The target is a carrier domain-containing protein from Actinomycetes, possibly a single domain of it.

Target sequence: MSDDVISTVTGIVAGEFGLPAADIGPDVDLGSLEGADSVKVLRAVAKIERTYDIELEDDQVFGLKTVRDAATLVVATLAEKEPSGGGR

Starting nanobody, numbered sequentially along the chain: QVQLVESGGGLVQPGGSLRLSCAASGFFFLIRTMTWVRQAPGKGPEWIATIDFDGDLAYDDSTKGRFTISRDNAKNTLYLQMTSLKPEDTALYYCAKDPRNSLDLKSLNFDYRGPGTQVTVSS

Here is the predicted structure of the unmutated complex.
Amino acid sequence: MSDDVISTVTGIVAGEFGLPAADIGPDVDLGSLEGADSVKVLRAVAKIERTYDIELEDDQVFGLKTVRDAATLVVATLAEKEPSGGGR
Amino acid sequence: QVQLVESGGGLVQPGGSLRLSCAASGFFFLIRTMTWVRQAPGKGPEWIATIDFDGDLAYDDSTKGRFTISRDNAKNTLYLQMTSLKPEDTALYYCAKDPRNSLDLKSLNFDYRGPGTQVTVSS
């Protein structure tokens, strides 16, 4: 797992929740954060999609509980976009 | 199922005003970029205005200053306020949903559109 993806996703979530990034550990349940609601989570997902130019499916989004979950999906989705053989 | 239903069209005299509405259901409206498009008889689709989930706006130059896009996320409704209407504004107006929250707000890449509402500007 790339630490820069976790760091970027943490910053996006922190911005939407109005919390310091330091308060959001990668394995913290997002539903347990102060002021958590589904609107903030969905807005964070939209910013993640825009940041990485990816589309996440609704069922993948529904299953996210932590920053690490989101970062894992980002990495997996980005890996699907990269050609394995380079210029081949 | 994604549904988009436009309303508010009609016959109006030049210089008049109309407010179009687009009622959305079947997707997370509050996080999606939404677009108004029009199509006059015998012409291809023409992009009018876009509003993203953060409220950032883009307008086509030909209607800028006369048309205003807005959204009410609590009502899942997109609006187009039209003023100073001209005969060349006569068209079918429809709303469209962008599947991604791309930074290119002027894109015509949408996955769903509504059936549209007719606007006719005639004296």

All structures and outcomes here are a model's predictions, plausible but untested by experiment.

The first design introduces F28I in CDR1 of the binder. The starting nanobody cannot be placed reliably on the target, so F28 has no known partners. The mutation is predicted to strengthen binding, and this design becomes the current lead. I28 rests against target L42, D58 and F62, and its backbone hydrogen-bonds to D58. A compact aliphatic side chain probably fits this largely nonpolar patch better than a ring.

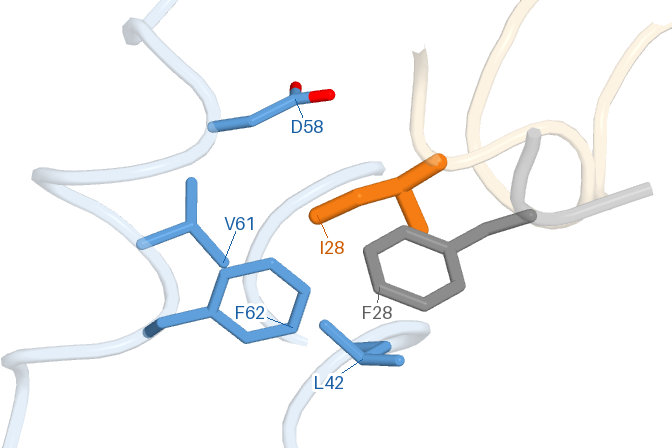
Binder mutation F28I, with the old side chain in gray, the new one in orange, and target L42, D58, V61 and F62 in blue. Only one of the repeated predictions is pictured each time, with dashes for its possible hydrogen bonds; some don't hold up in repeat predictions, and the text doesn't count them.

The next design combines K97L and N101T in CDR3. Binder K97 forms a salt bridge with target E55, while binder N101 hydrogen-bonds to target E49 and meets target R50 through packing and a backbone hydrogen bond. The modelled interface deteriorates sharply, and both mutations are dropped. No dependable pose remains. Leucine cannot form the salt bridge and threonine may be too short to reach E49, but either loss could be responsible.

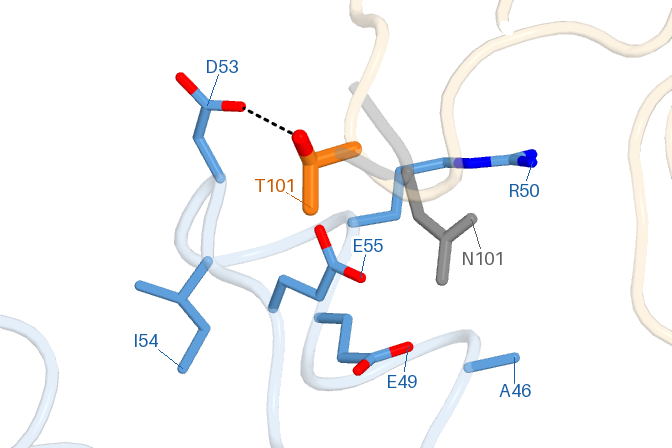
N101T beside target A46, E49, R50, D53, I54 and E55.

I31H in CDR1 is paired with F53I in CDR2. Binder I31 touches target L42 and A46, and binder F53 lies against target A46, K47 and R50. The pair is predicted to weaken binding greatly and is discarded. The nanobody loses its defined position, perhaps because histidine is too polar for its site, because isoleucine covers less of the helix than a ring, or both.

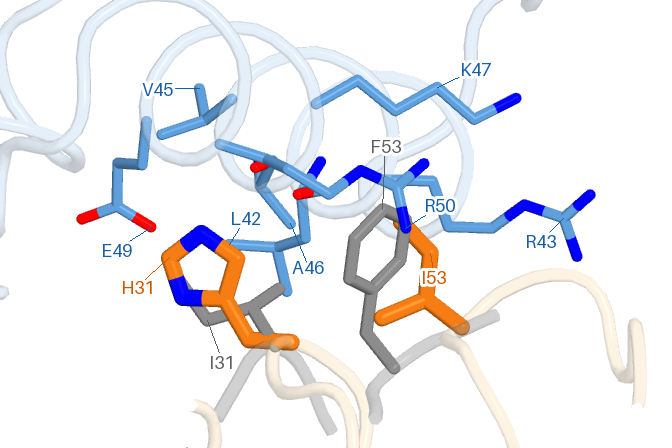
I31H and F53I with target residues including L42, A46, K47 and R50.

F53W alone enlarges the binder ring that covers target A46, K47 and R50. Binding is expected to weaken, so phenylalanine stays. The new contacts are uncertain, but aromatic character seems insufficient here: the size and shape of the ring probably matter too.

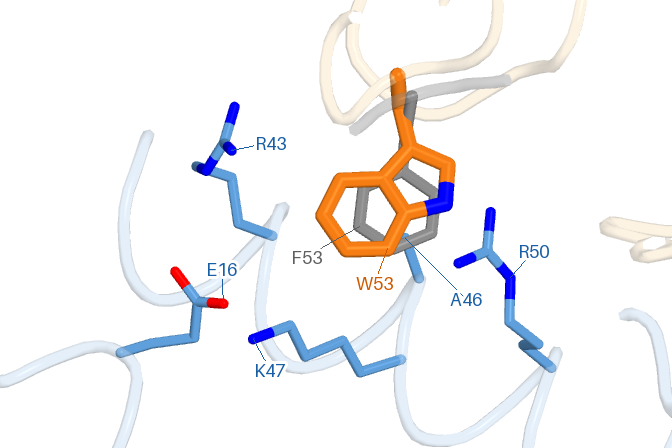
F53W near target E16, R43, A46, K47 and R50.

F53D replaces the same ring with an acid, while S102Y changes a CDR3 serine that only grazes target R50 and D53. The modelled interface deteriorates, and neither mutation is kept. No clear binding mode emerges. Aspartate might seem suited to target K47 and R50, but their long side chains also offer a nonpolar surface that a ring can cover. Losing that packing is one possible cause, and the bulk of the tyrosine is another.

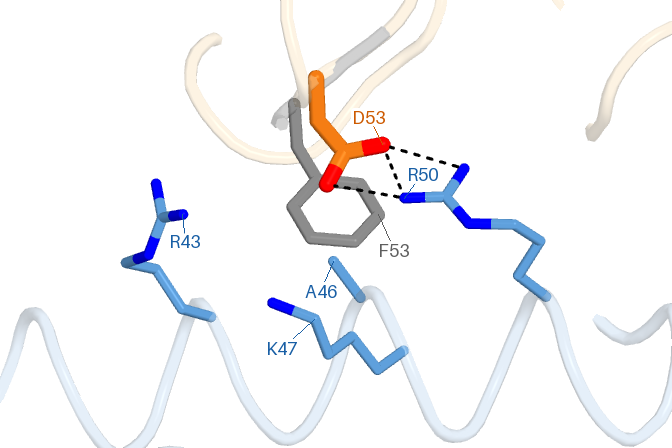
F53D near target R43, A46, K47 and R50.

Another design joins L30M in CDR1 with D98L in CDR3. Binder L30 touches target L42, whereas binder D98 has no consistent partner on the target. Together the mutations are predicted to strengthen binding, and both enter the current lead. M30 reaches target V39 as well as L42, while L98 still makes no lasting contact. Flexible methionine may cover the hydrophobic patch more fully, although an indirect contribution from D98L cannot be excluded.

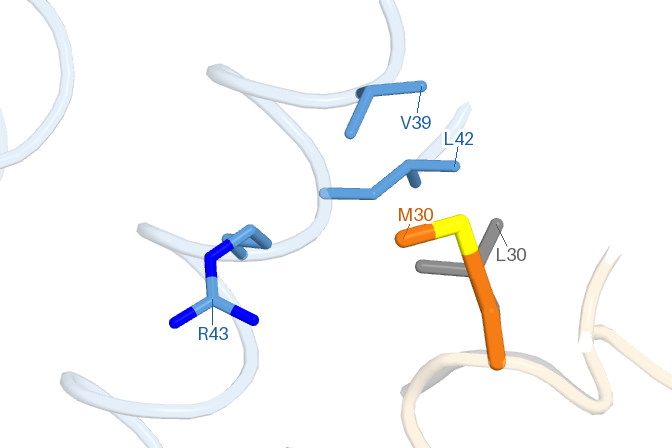
L30M beside target V39, L42 and R43.

I31L shifts the branch point of the binder side chain that meets target L42 and A46. The modelled interface deteriorates, so isoleucine is retained. L31 keeps L42 but loses A46, and neighbouring binder R32 loses its hydrogen bond to the backbone of target L56. The shape of isoleucine may therefore both fill its own site and help position the loop.

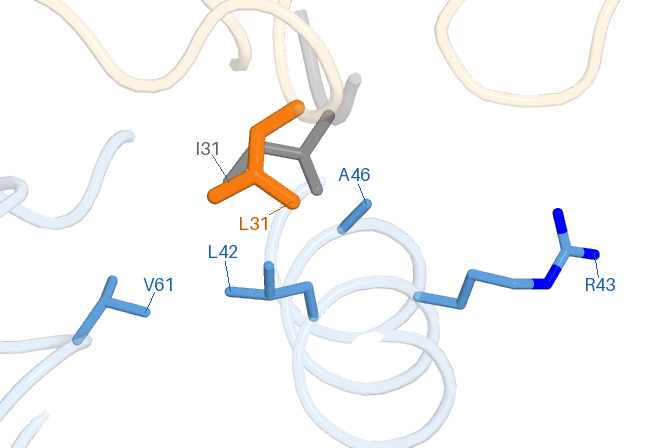
I31L among target L42, R43, A46 and V61.

M30V shortens the binder side chain spanning target V39 and L42. It is predicted to weaken binding substantially and is set aside. The complex no longer has a well-defined arrangement. Valine is hydrophobic, but it probably lacks the reach, and its branch close to the backbone may constrain the loop.

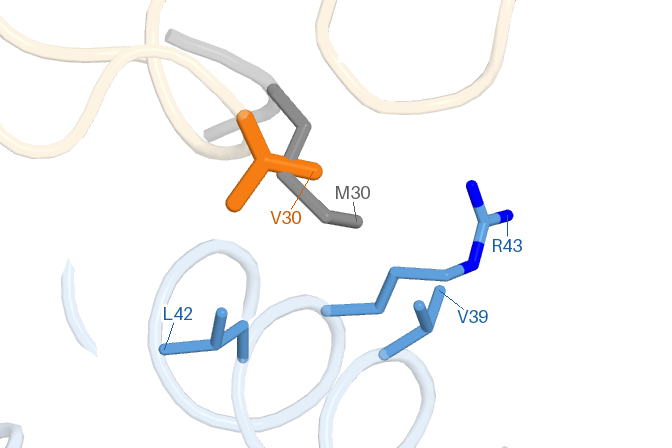
M30V beside target V39, L42 and R43.

I28Y alters a binder residue that now contacts target L42, D58, V61 and F62, with a backbone hydrogen bond to D58. The modelled interface deteriorates severely, and I28 stays. Like the original phenylalanine, tyrosine gives no trustworthy placement, which suggests that this site has little room for an aromatic ring.

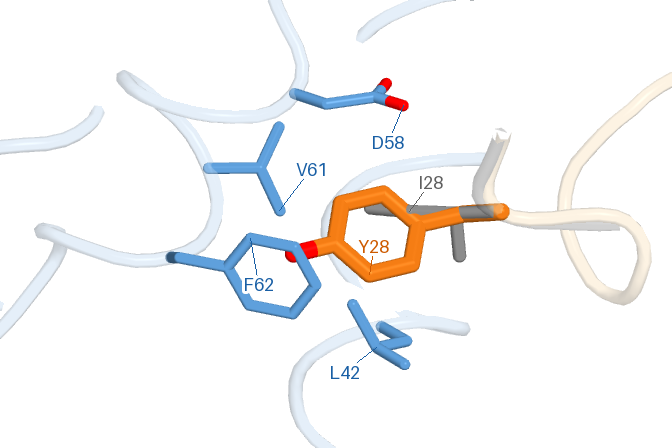
I28Y laid onto the earlier design's pose, with target L42, D58, V61 and F62.

K106R exchanges one positive residue for another at a CDR3 position with no persistent target contact. Binding is predicted to weaken, and the current lead keeps its lysine. Arginine does not engage the target either, so the contacts leave this result unexplained.

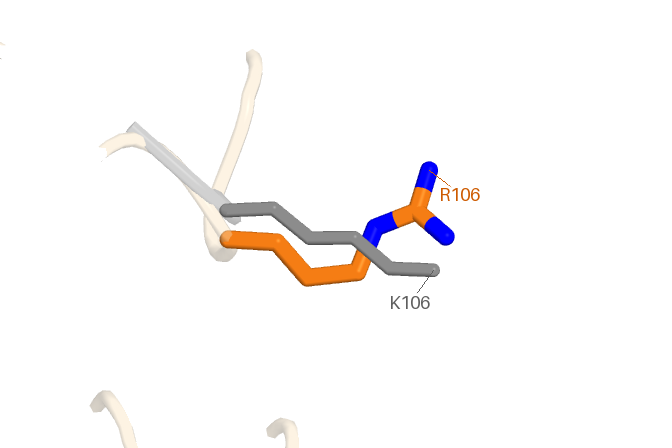
K106R, with no target residue close enough to be drawn.

M30Y puts a ring with a hydroxyl group where the binder's methionine meets target V39 and L42. The modelled interface deteriorates markedly, and the mutation is rejected. With the pose now uncertain, either the bulk of the ring or its polar tip could be the cause.

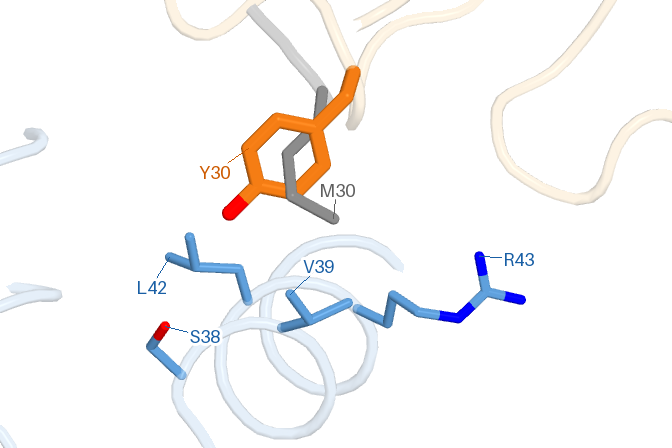
M30Y beside target S38, V39, L42 and R43.

M30F replaces that same methionine, against target V39 and L42, with a ring lacking the hydroxyl. It too is predicted to weaken binding greatly, so M30 remains. Again the nanobody finds no convincing position. Polarity alone is thus an unlikely explanation: taken with valine, the two rings suggest a need for a fairly long, adaptable, nonaromatic side chain.

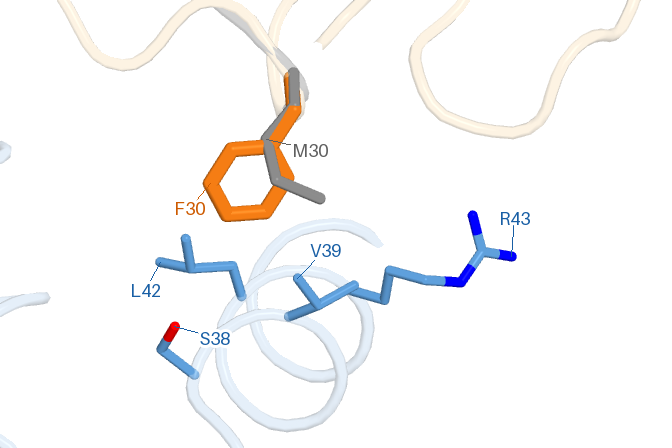
M30F laid onto the earlier design's pose, with target S38, V39, L42 and R43.

R100G removes a CDR3 side chain whose positive charge lies close to that of target K81. The modelled interface improves, and the mutation joins the current lead. G100 makes a backbone hydrogen bond to target E55. Removing the arginine probably relieves repulsion, and the flexibility of glycine may let the main chain approach its new partner.

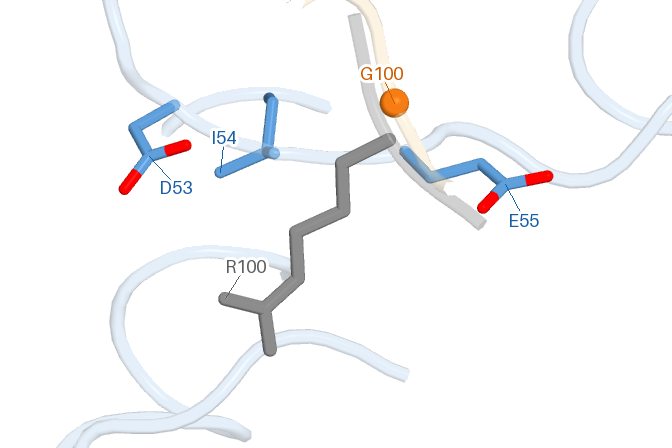
R100G near target D53, I54 and E55.

L103G removes another CDR3 side chain, one that leans on target R50. Predicted binding is essentially unchanged, and the current lead keeps its leucine. G103 only brushes R50, and packing is also lost between binder R32 and target E55 and between binder F53 and target R50. The leucine appears dispensable, though the contacts do not reveal why these losses cost so little.

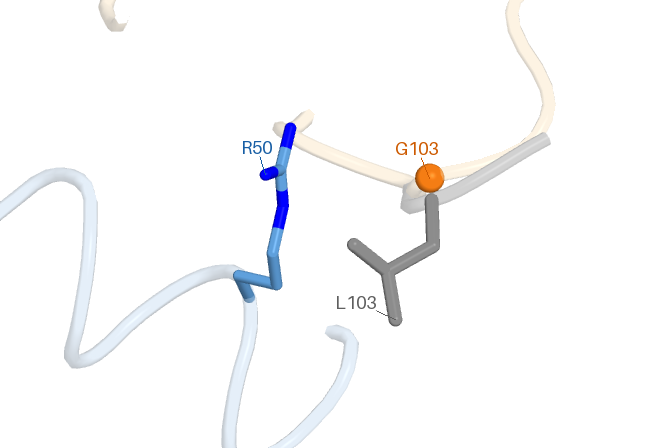
L103G next to target R50.

R32N changes a CDR1 arginine that forms salt bridges with target E49 and E55 and also lies against E55. The mutation is predicted to weaken binding severely and is not adopted. No reliable pose survives. Short, neutral asparagine presumably can neither span these acidic residues nor balance their charge.

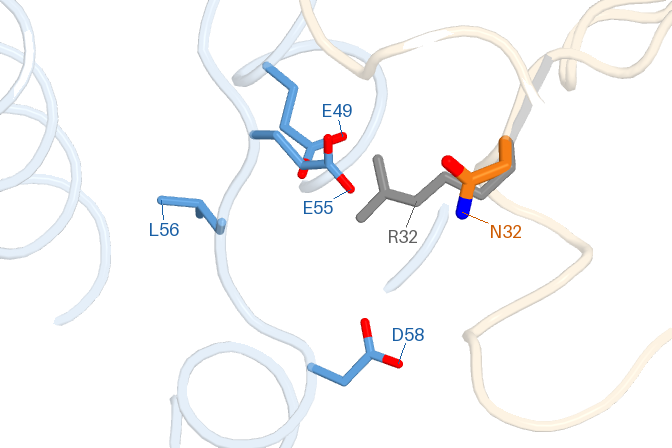
R32N laid onto the earlier design's pose, with target E49, E55, L56 and D58.

G55D in CDR2 is combined with P99V in CDR3. Binder G55 has no regular target contact, and binder P99 only skims target E55. The modelled interface improves, and both mutations are carried forward. Binder D55 still has no steady partner, and V99 touches target E55 just as lightly, so these contacts do not explain the gain. A change in loop shape or charge is possible, but neither mutation can be credited alone.

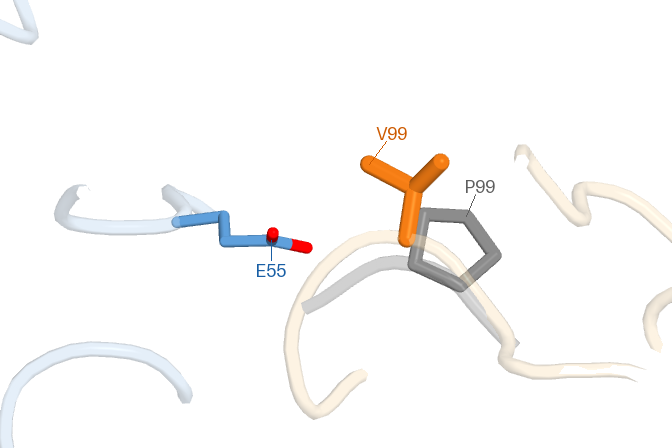
P99V next to target E55.

The best design overall carries F28I, L30M, G55D, D98L, P99V and R100G. Its interface is modelled with confidence, and the mutations together are predicted to strengthen binding greatly over the starting nanobody.

Final sequence: QVQLVESGGGLVQPGGSLRLSCAASGFIFMIRTMTWVRQAPGKGPEWIATIDFDDDLAYDDSTKGRFTISRDNAKNTLYLQMTSLKPEDTALYYCAKLVGNSLDLKSLNFDYRGPGTQVTVSS

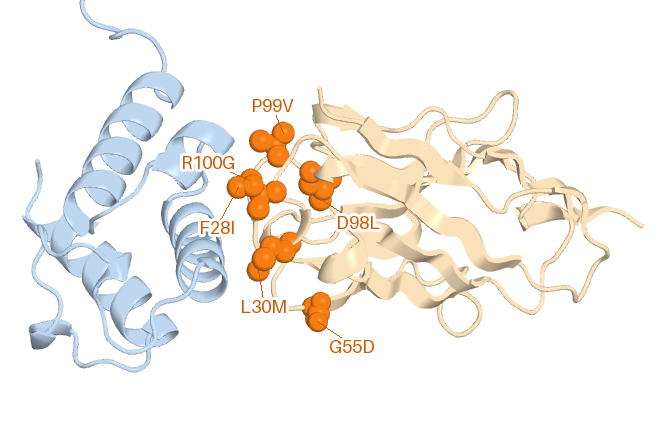
The whole final complex, with the target in pale blue, the binder in pale orange and the side chains that differ from the start as orange spheres.

The predictions favor a binder whose CDR1 closely fits the target's hydrophobic surface. Isoleucine suits position 28, against target L42, V61 and F62, and position 31, against target L42 and A46. Flexible methionine suits position 30, over target V39 and L42. In CDR2, phenylalanine is preferred at 53, lying across target A46, K47 and R50.

Around this core, the predictions favor complementary charges and hydrogen bonds. Position 32 calls for a long, positive side chain: in the final model, binder R32 pairs with target E49 and D58 and hydrogen-bonds to the backbone of target L56. Binder K97 and N101, changed only together, engage target E55 and E49 respectively, and binder G100 offers its backbone to target E55. Binder D52 and D54 form salt bridges with target R50 and R43 respectively, although neither is tested by mutation.

The binder features to avoid, on these predictions, are aromatic rings at 28 or 30, a short branched residue at 30, leucine at 31, a short neutral residue at 32, a larger ring at 53, arginine at 106, and probably a positive charge at 100, close to target K81.